# Designing a minibinder against a Paenibacillus cofactor biosynthesis protein

An arginine stands among the greasy side chains of a target helix, offering both a carbon stalk to pack against and a charged tip for hydrogen bonds. It belongs to a dinitrogenase iron-molybdenum cofactor biosynthesis domain-containing protein from Paenibacillus. All structures and binding effects described here are computed, not measured.

Target, possibly one domain of the protein: MSWRIAVGSADGYAINEHFGRCGRFLIYEIEQDGTYSQIENRSCEWRRGQDGHDVNHLQTAATVLADCAFVLVGQIGPGARAVLYDNGIQAMAVQSPIELALARLALFLISGRESILH

Starting 69-residue minibinder: QTEYERLVKAFLKSMKAYFKKNGVKSLFDMTSEDYLEFMKEFRKNNPEYEKVMKKHGKSGPALSKKYLQ

That arginine, R104, hydrogen-bonds to the backbone of binder L27 and M30. The binder's second helix lies against target P97, E99 and L100, and a later loop pairs with the target strand at Y36. Each candidate mutates the template, the best design so far, and is compared with it. Mutations always refer to the binder.

## L27E, G60F and K65N

This triple mutant is classed as strongly affinity-reducing in the prediction. L27 rests on target L100, A103 and R104, loop residue G60 grazes target Y36, and K65 lies against target S111. The candidate has no reliable placement. A charge on that greasy patch may be costly, but the three effects cannot be separated.

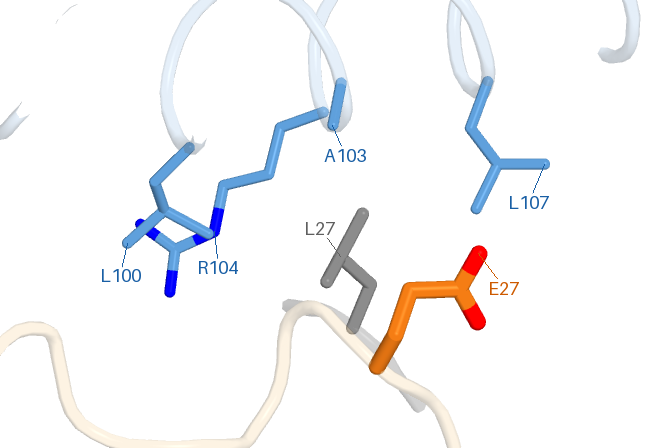
L27E, overlaid on the template's pose near target L100, A103, R104 and L107, with the old side chain gray, the new orange and the target's residues blue. In every panel, a dashed line is a polar contact in that particular model; the discussion ignores those that don't recur across predictions.

## Y35R

Built from the same template, Y35R is predicted to be much the weaker binder. The tyrosine, in the second helix, covers target E99 and L100. Arginine could in principle pair with E99, yet no convincing complex emerges, suggesting that the ring's packing matters more.

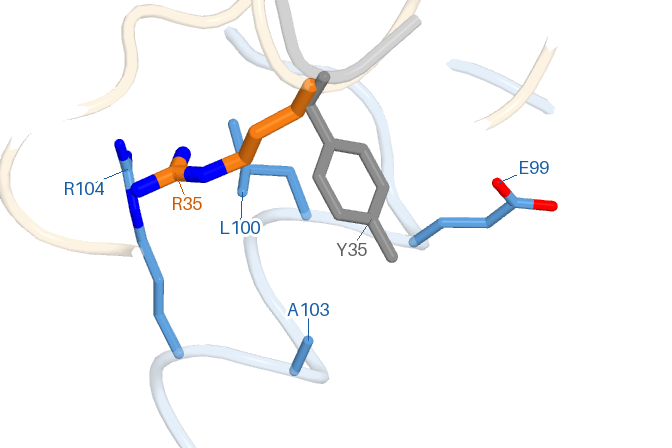
Y35R on the template's pose, beside target E99, L100, A103 and R104.

## R43Q and P61E

With these mutations, the binder is expected to hold far more loosely, and its position becomes uncertain. R43Q removes a salt bridge to target E99. P61E adds an acid where proline brushes target G34, near the acidic E31 and D33. Either could be responsible.

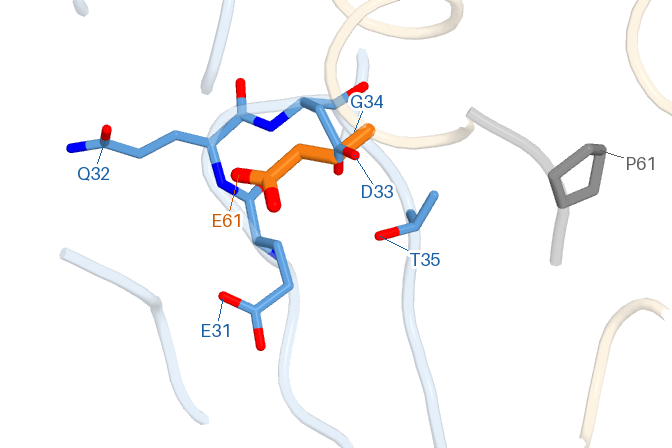
P61E, overlaid on the template's pose by target residues E31 to T35.

## L27Y and L36V

The prediction classifies this pair as affinity-reducing. Tyrosine enlarges the side chain facing target L100, A103 and R104, while valine shortens the one on target P97. Crowding and lost reach are both plausible, though the model is too unsure to show either.

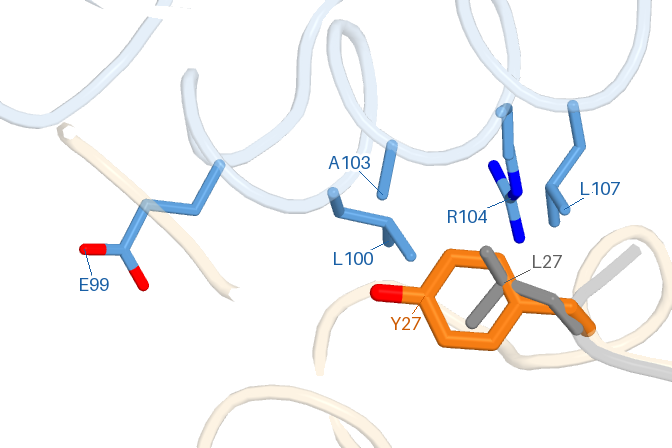
L27Y with target E99, L100, A103, R104 and L107.

## Y35S, L63P and K65Y

This candidate is modelled as a far weaker binder, with no dependable pose. Serine removes the ring over target E99 and L100, proline constrains the loop where L63 meets target A103, and tyrosine replaces the lysine on target S111. The loss fits a need for a ring at 35 without proving it.

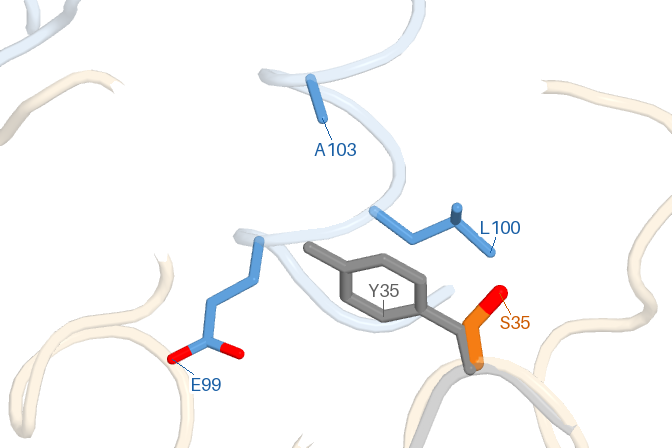
Y35S on the template's pose, near target E99, L100 and A103.

## L27F

Once L27F is introduced, predicted binding loosens, and the binder is no longer placed with confidence. Phenylalanine is hydrophobic like leucine, so shape is the likely problem: a rigid ring may fit poorly against target L100, A103 and R104.

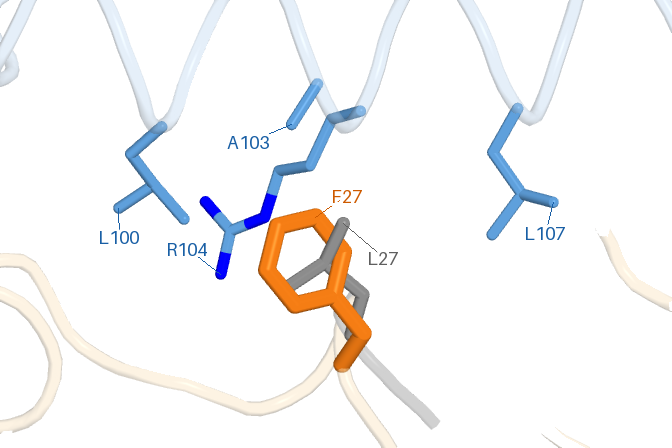
L27F beside target L100, A103, R104 and L107.

## F28D, M39F and L63D

Together, these are predicted to be strongly affinity-reducing. Aspartates replace F28, which sits on target R104 and L107, and L63, which sits on target A103. M39, barely reaching target E99, becomes a ring. No clear complex forms, perhaps because burying charges against nonpolar surface is expensive.

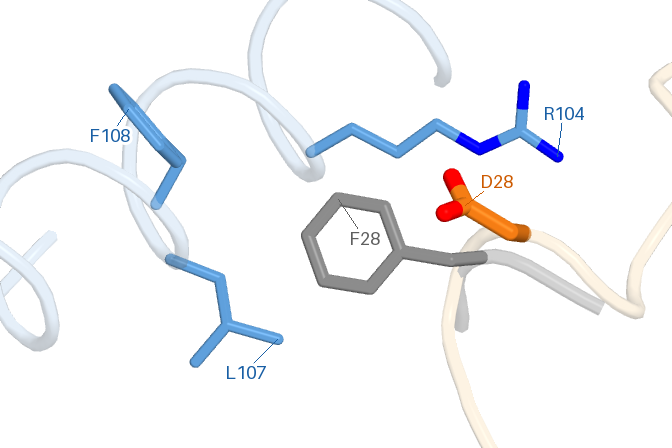
F28D, overlaid on the template's pose by target R104, L107 and F108.

## S59Y and A62Y

The double tyrosine variant is predicted to be the stronger binder, and becomes the template. Y59 keeps serine's backbone pairing and packing with target Y36 but drops a hydrogen bond to the target Q38 backbone. Y62 gives up alanine's contact with target T35 without finding a steady partner, and binder K65 leaves target S111. These contacts do not explain the gain.

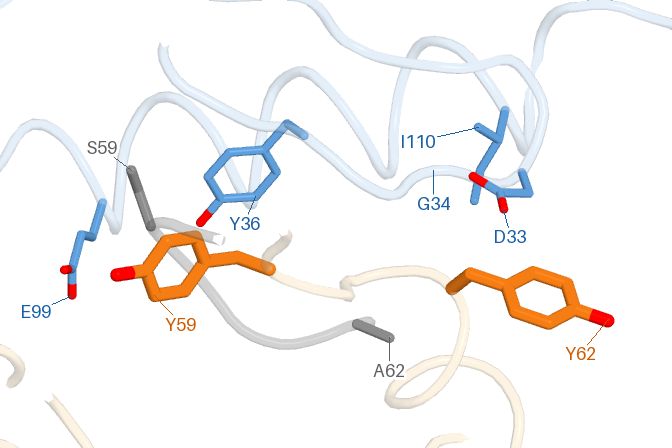
S59Y and A62Y, with the old binder laid onto the new pose, near target D33, G34, Y36, E99 and I110.

## Y35F, M39K and L63F

With all three in place, the binder is expected to hold more tightly, and they are carried forward. In the template, Y35 covers target P97, E99 and L100 and hydrogen-bonds to E99. F35 keeps the packing without that bond, while K39 turns a glancing contact with E99 into a salt bridge. L63 lacks a steady partner in this template, whereas F63 reaches target L107. Both new contacts are chemically well matched, but neither is tested alone.

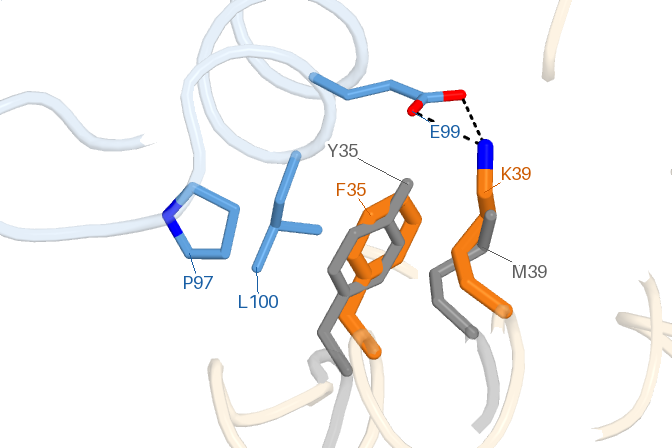
Y35F and M39K against target P97, E99 and L100.

## L27I

L27I is classed as affinity-neutral in the prediction, so leucine stays. Isoleucine retains the packing on target L100 and R104 and the backbone bond to R104, while losing A103 and L107. A similarly sized aliphatic side chain apparently suffices.

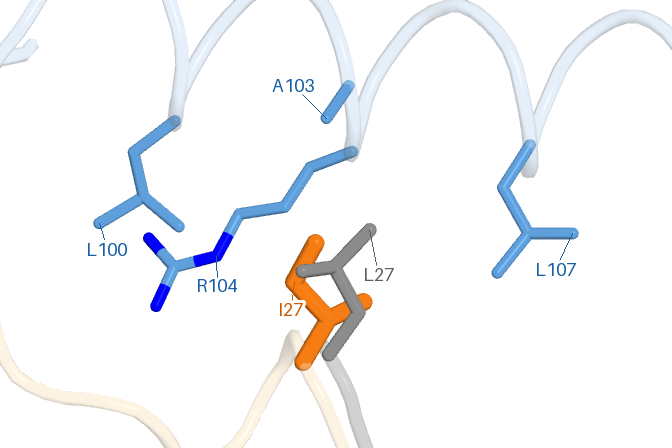
L27I among target L100, A103, R104 and L107.

## T31K, Y62P and F63I

This variant is computed to bind far more weakly, and has no trustworthy placement. In the template, Y62 now leans on target Y36 and hydrogen-bonds to target E99, which proline cannot do. F63I removes the ring on target L107, and T31K brings a positive charge near target R104. Any of them could contribute.

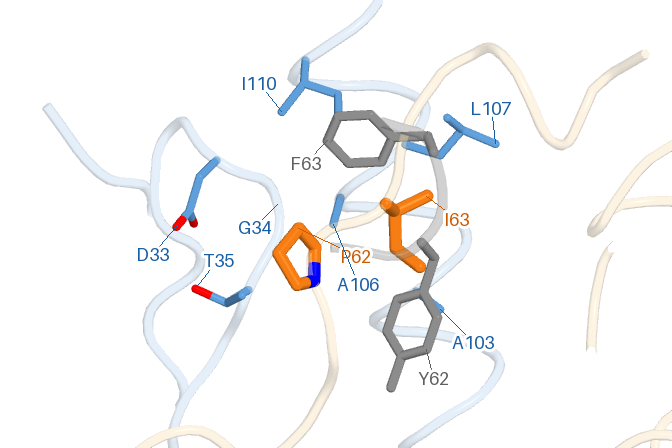
F63I and Y62P, with target D33, G34, T35, A103, A106, L107 and I110.

## K58W

After K58W, the binder is predicted to grip much more loosely. The loop lysine lies along target T35, beside the backbone pairing. The candidate's pose is unresolved, but a bulky indole may be hard to accommodate at this polar strand.

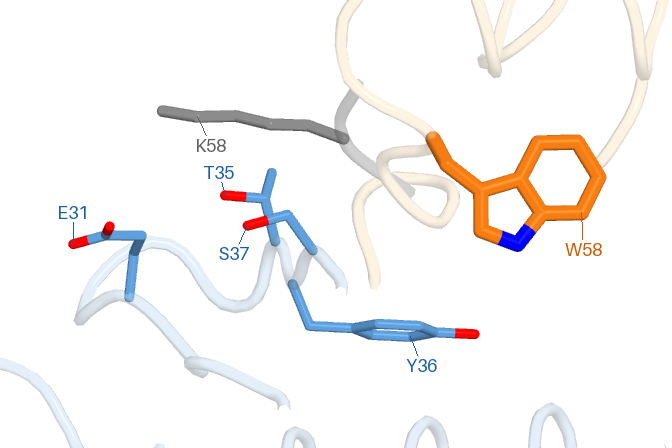
K58W on the template's pose, near target E31, T35, Y36 and S37.

## M30Q

The prediction marks M30Q as strongly affinity-reducing, with no settled complex. M30 bonds to target R104 through its backbone, which glutamine shares, so the contacts leave the loss unexplained. Methionine may help hold the binder's loop in shape.

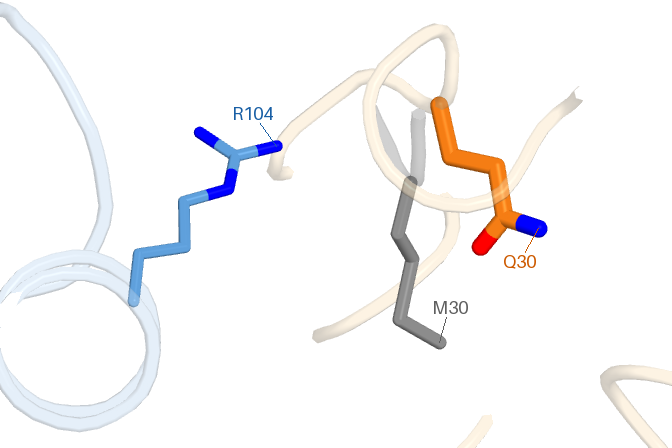
M30Q, overlaid on the template's pose beside target R104.

## K40A

The K40A variant is modelled as the stronger binder and replaces the template. Neither lysine nor alanine makes steady target contact from this spot in the second helix. Alanine's preference for helices offers a possible indirect explanation.

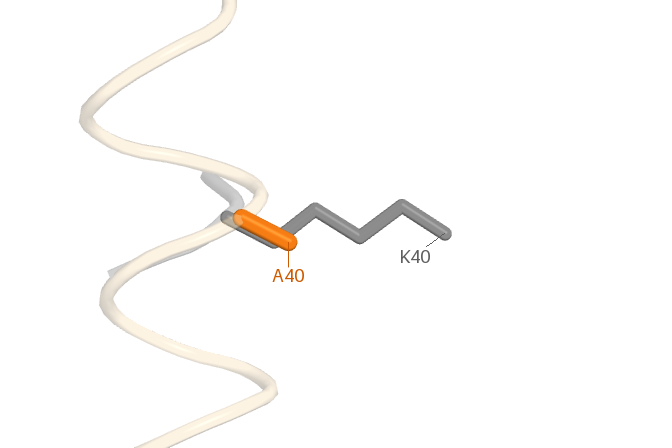
K40A, with no target residue close enough to draw.

## Y59N

With Y59N, expected binding becomes much looser. Asparagine preserves the pairing and packing with target Y36, adds packing on target S37 and Q38, and hydrogen-bonds to the Q38 backbone. However, the binder shifts, and its Y62 meets target T35. Extra contacts need not mean a better fit, and the tyrosine may support a more favorable orientation.

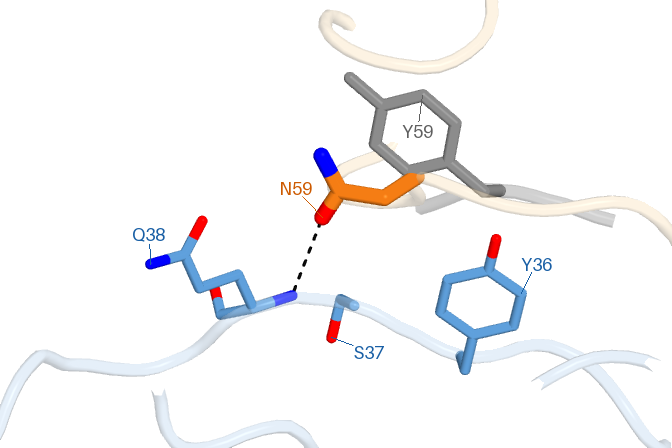
Y59N alongside target Y36, S37 and Q38.

## F35Y, Y49F and K58R

This combination is strongly affinity-reducing by prediction. Y35 keeps the ring's packing and regains its hydrogen bond to target E99, while F49, in the third helix, loses a faint contact with E99. Where lysine only lay on target T35, R58 adds a salt bridge to target E31, hydrogen bonds to T35 and S37, and packing on Y36. Binder Y62 stops packing on target Y36, which might outweigh these additions, but the cause is not isolated.

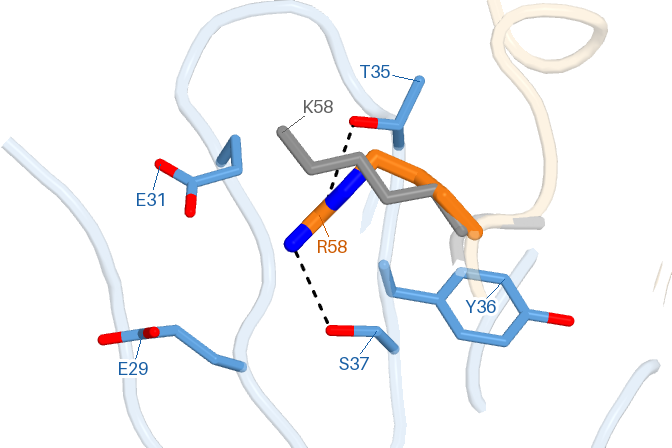
K58R with target E29, E31, T35, Y36 and S37.

## D34Q

D34Q yields the stronger binder in the computation, and is kept. Neither residue steadily touches the target, so contacts give no reason. Glutamine suits a helix better than aspartate and removes a negative charge, either of which might help.

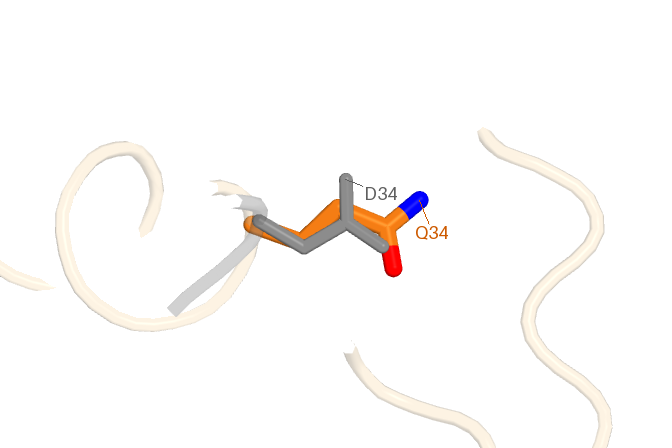
D34Q, with no target residue within drawing range.

## Y62L

Once Y62L is made, the binder is predicted to hold far more loosely, and its placement is doubtful. The template's tyrosine hydrogen-bonds to target Y36 and E99 and packs on target Y36 and A103, linking strand and helix. Leucine lacks both ring and hydroxyl, so it probably cannot maintain that link.

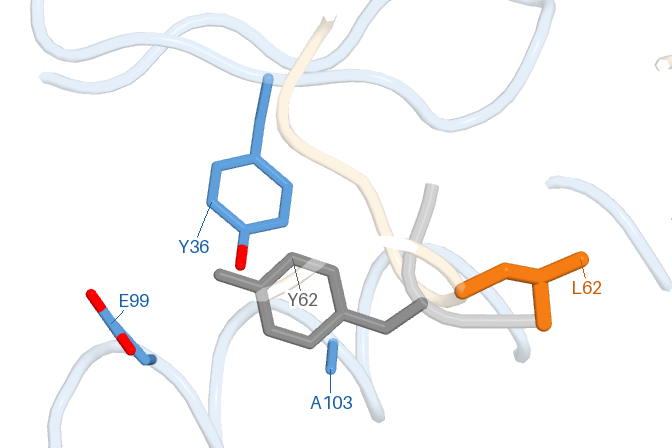
Y62L near target Y36, E99 and A103.

## The resulting design

The best design carries D34Q, Y35F, M39K, K40A, S59Y, A62Y and L63F. It is predicted to bind far better than the start, with a confidently modelled interface.

Final sequence: QTEYERLVKAFLKSMKAYFKKNGVKSLFDMTSEQFLEFKAEFRKNNPEYEKVMKKHGKYGPYFSKKYLQ

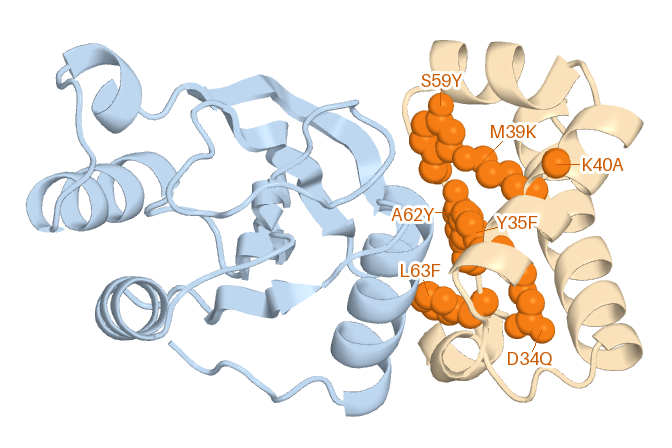
The final complex, with the target pale blue, the binder pale orange and the mutated side chains as orange spheres.

## What this target wants

Along the target helix, the predictions favor hydrophobic cover. That means leucine or isoleucine at binder position 27, F28 on target R104, L107 and F108, and F63 on target A106, L107 and I110. A ring at 35 covers target P97, E99 and L100, with binder K39 pairing with E99. The evidence for F28, K39 and F63 comes only from combined mutations. Target R104 engages the backbone at 27 and 30, where M30 is preferred to glutamine.

At the target strand, the predictions favor lysine at 58, tyrosine at 59 with its backbone paired to target Y36, and tyrosine at 62 reaching across to target E99. Away from the interface, they favor the helix-friendly Q34 and A40.

They disfavor rings at 27, tryptophan at 58, arginine at 35 and swapping out either loop tyrosine, at 59 or 62. Less certainly, they argue against acids on the hydrophobic patch and new prolines at 62 or 63.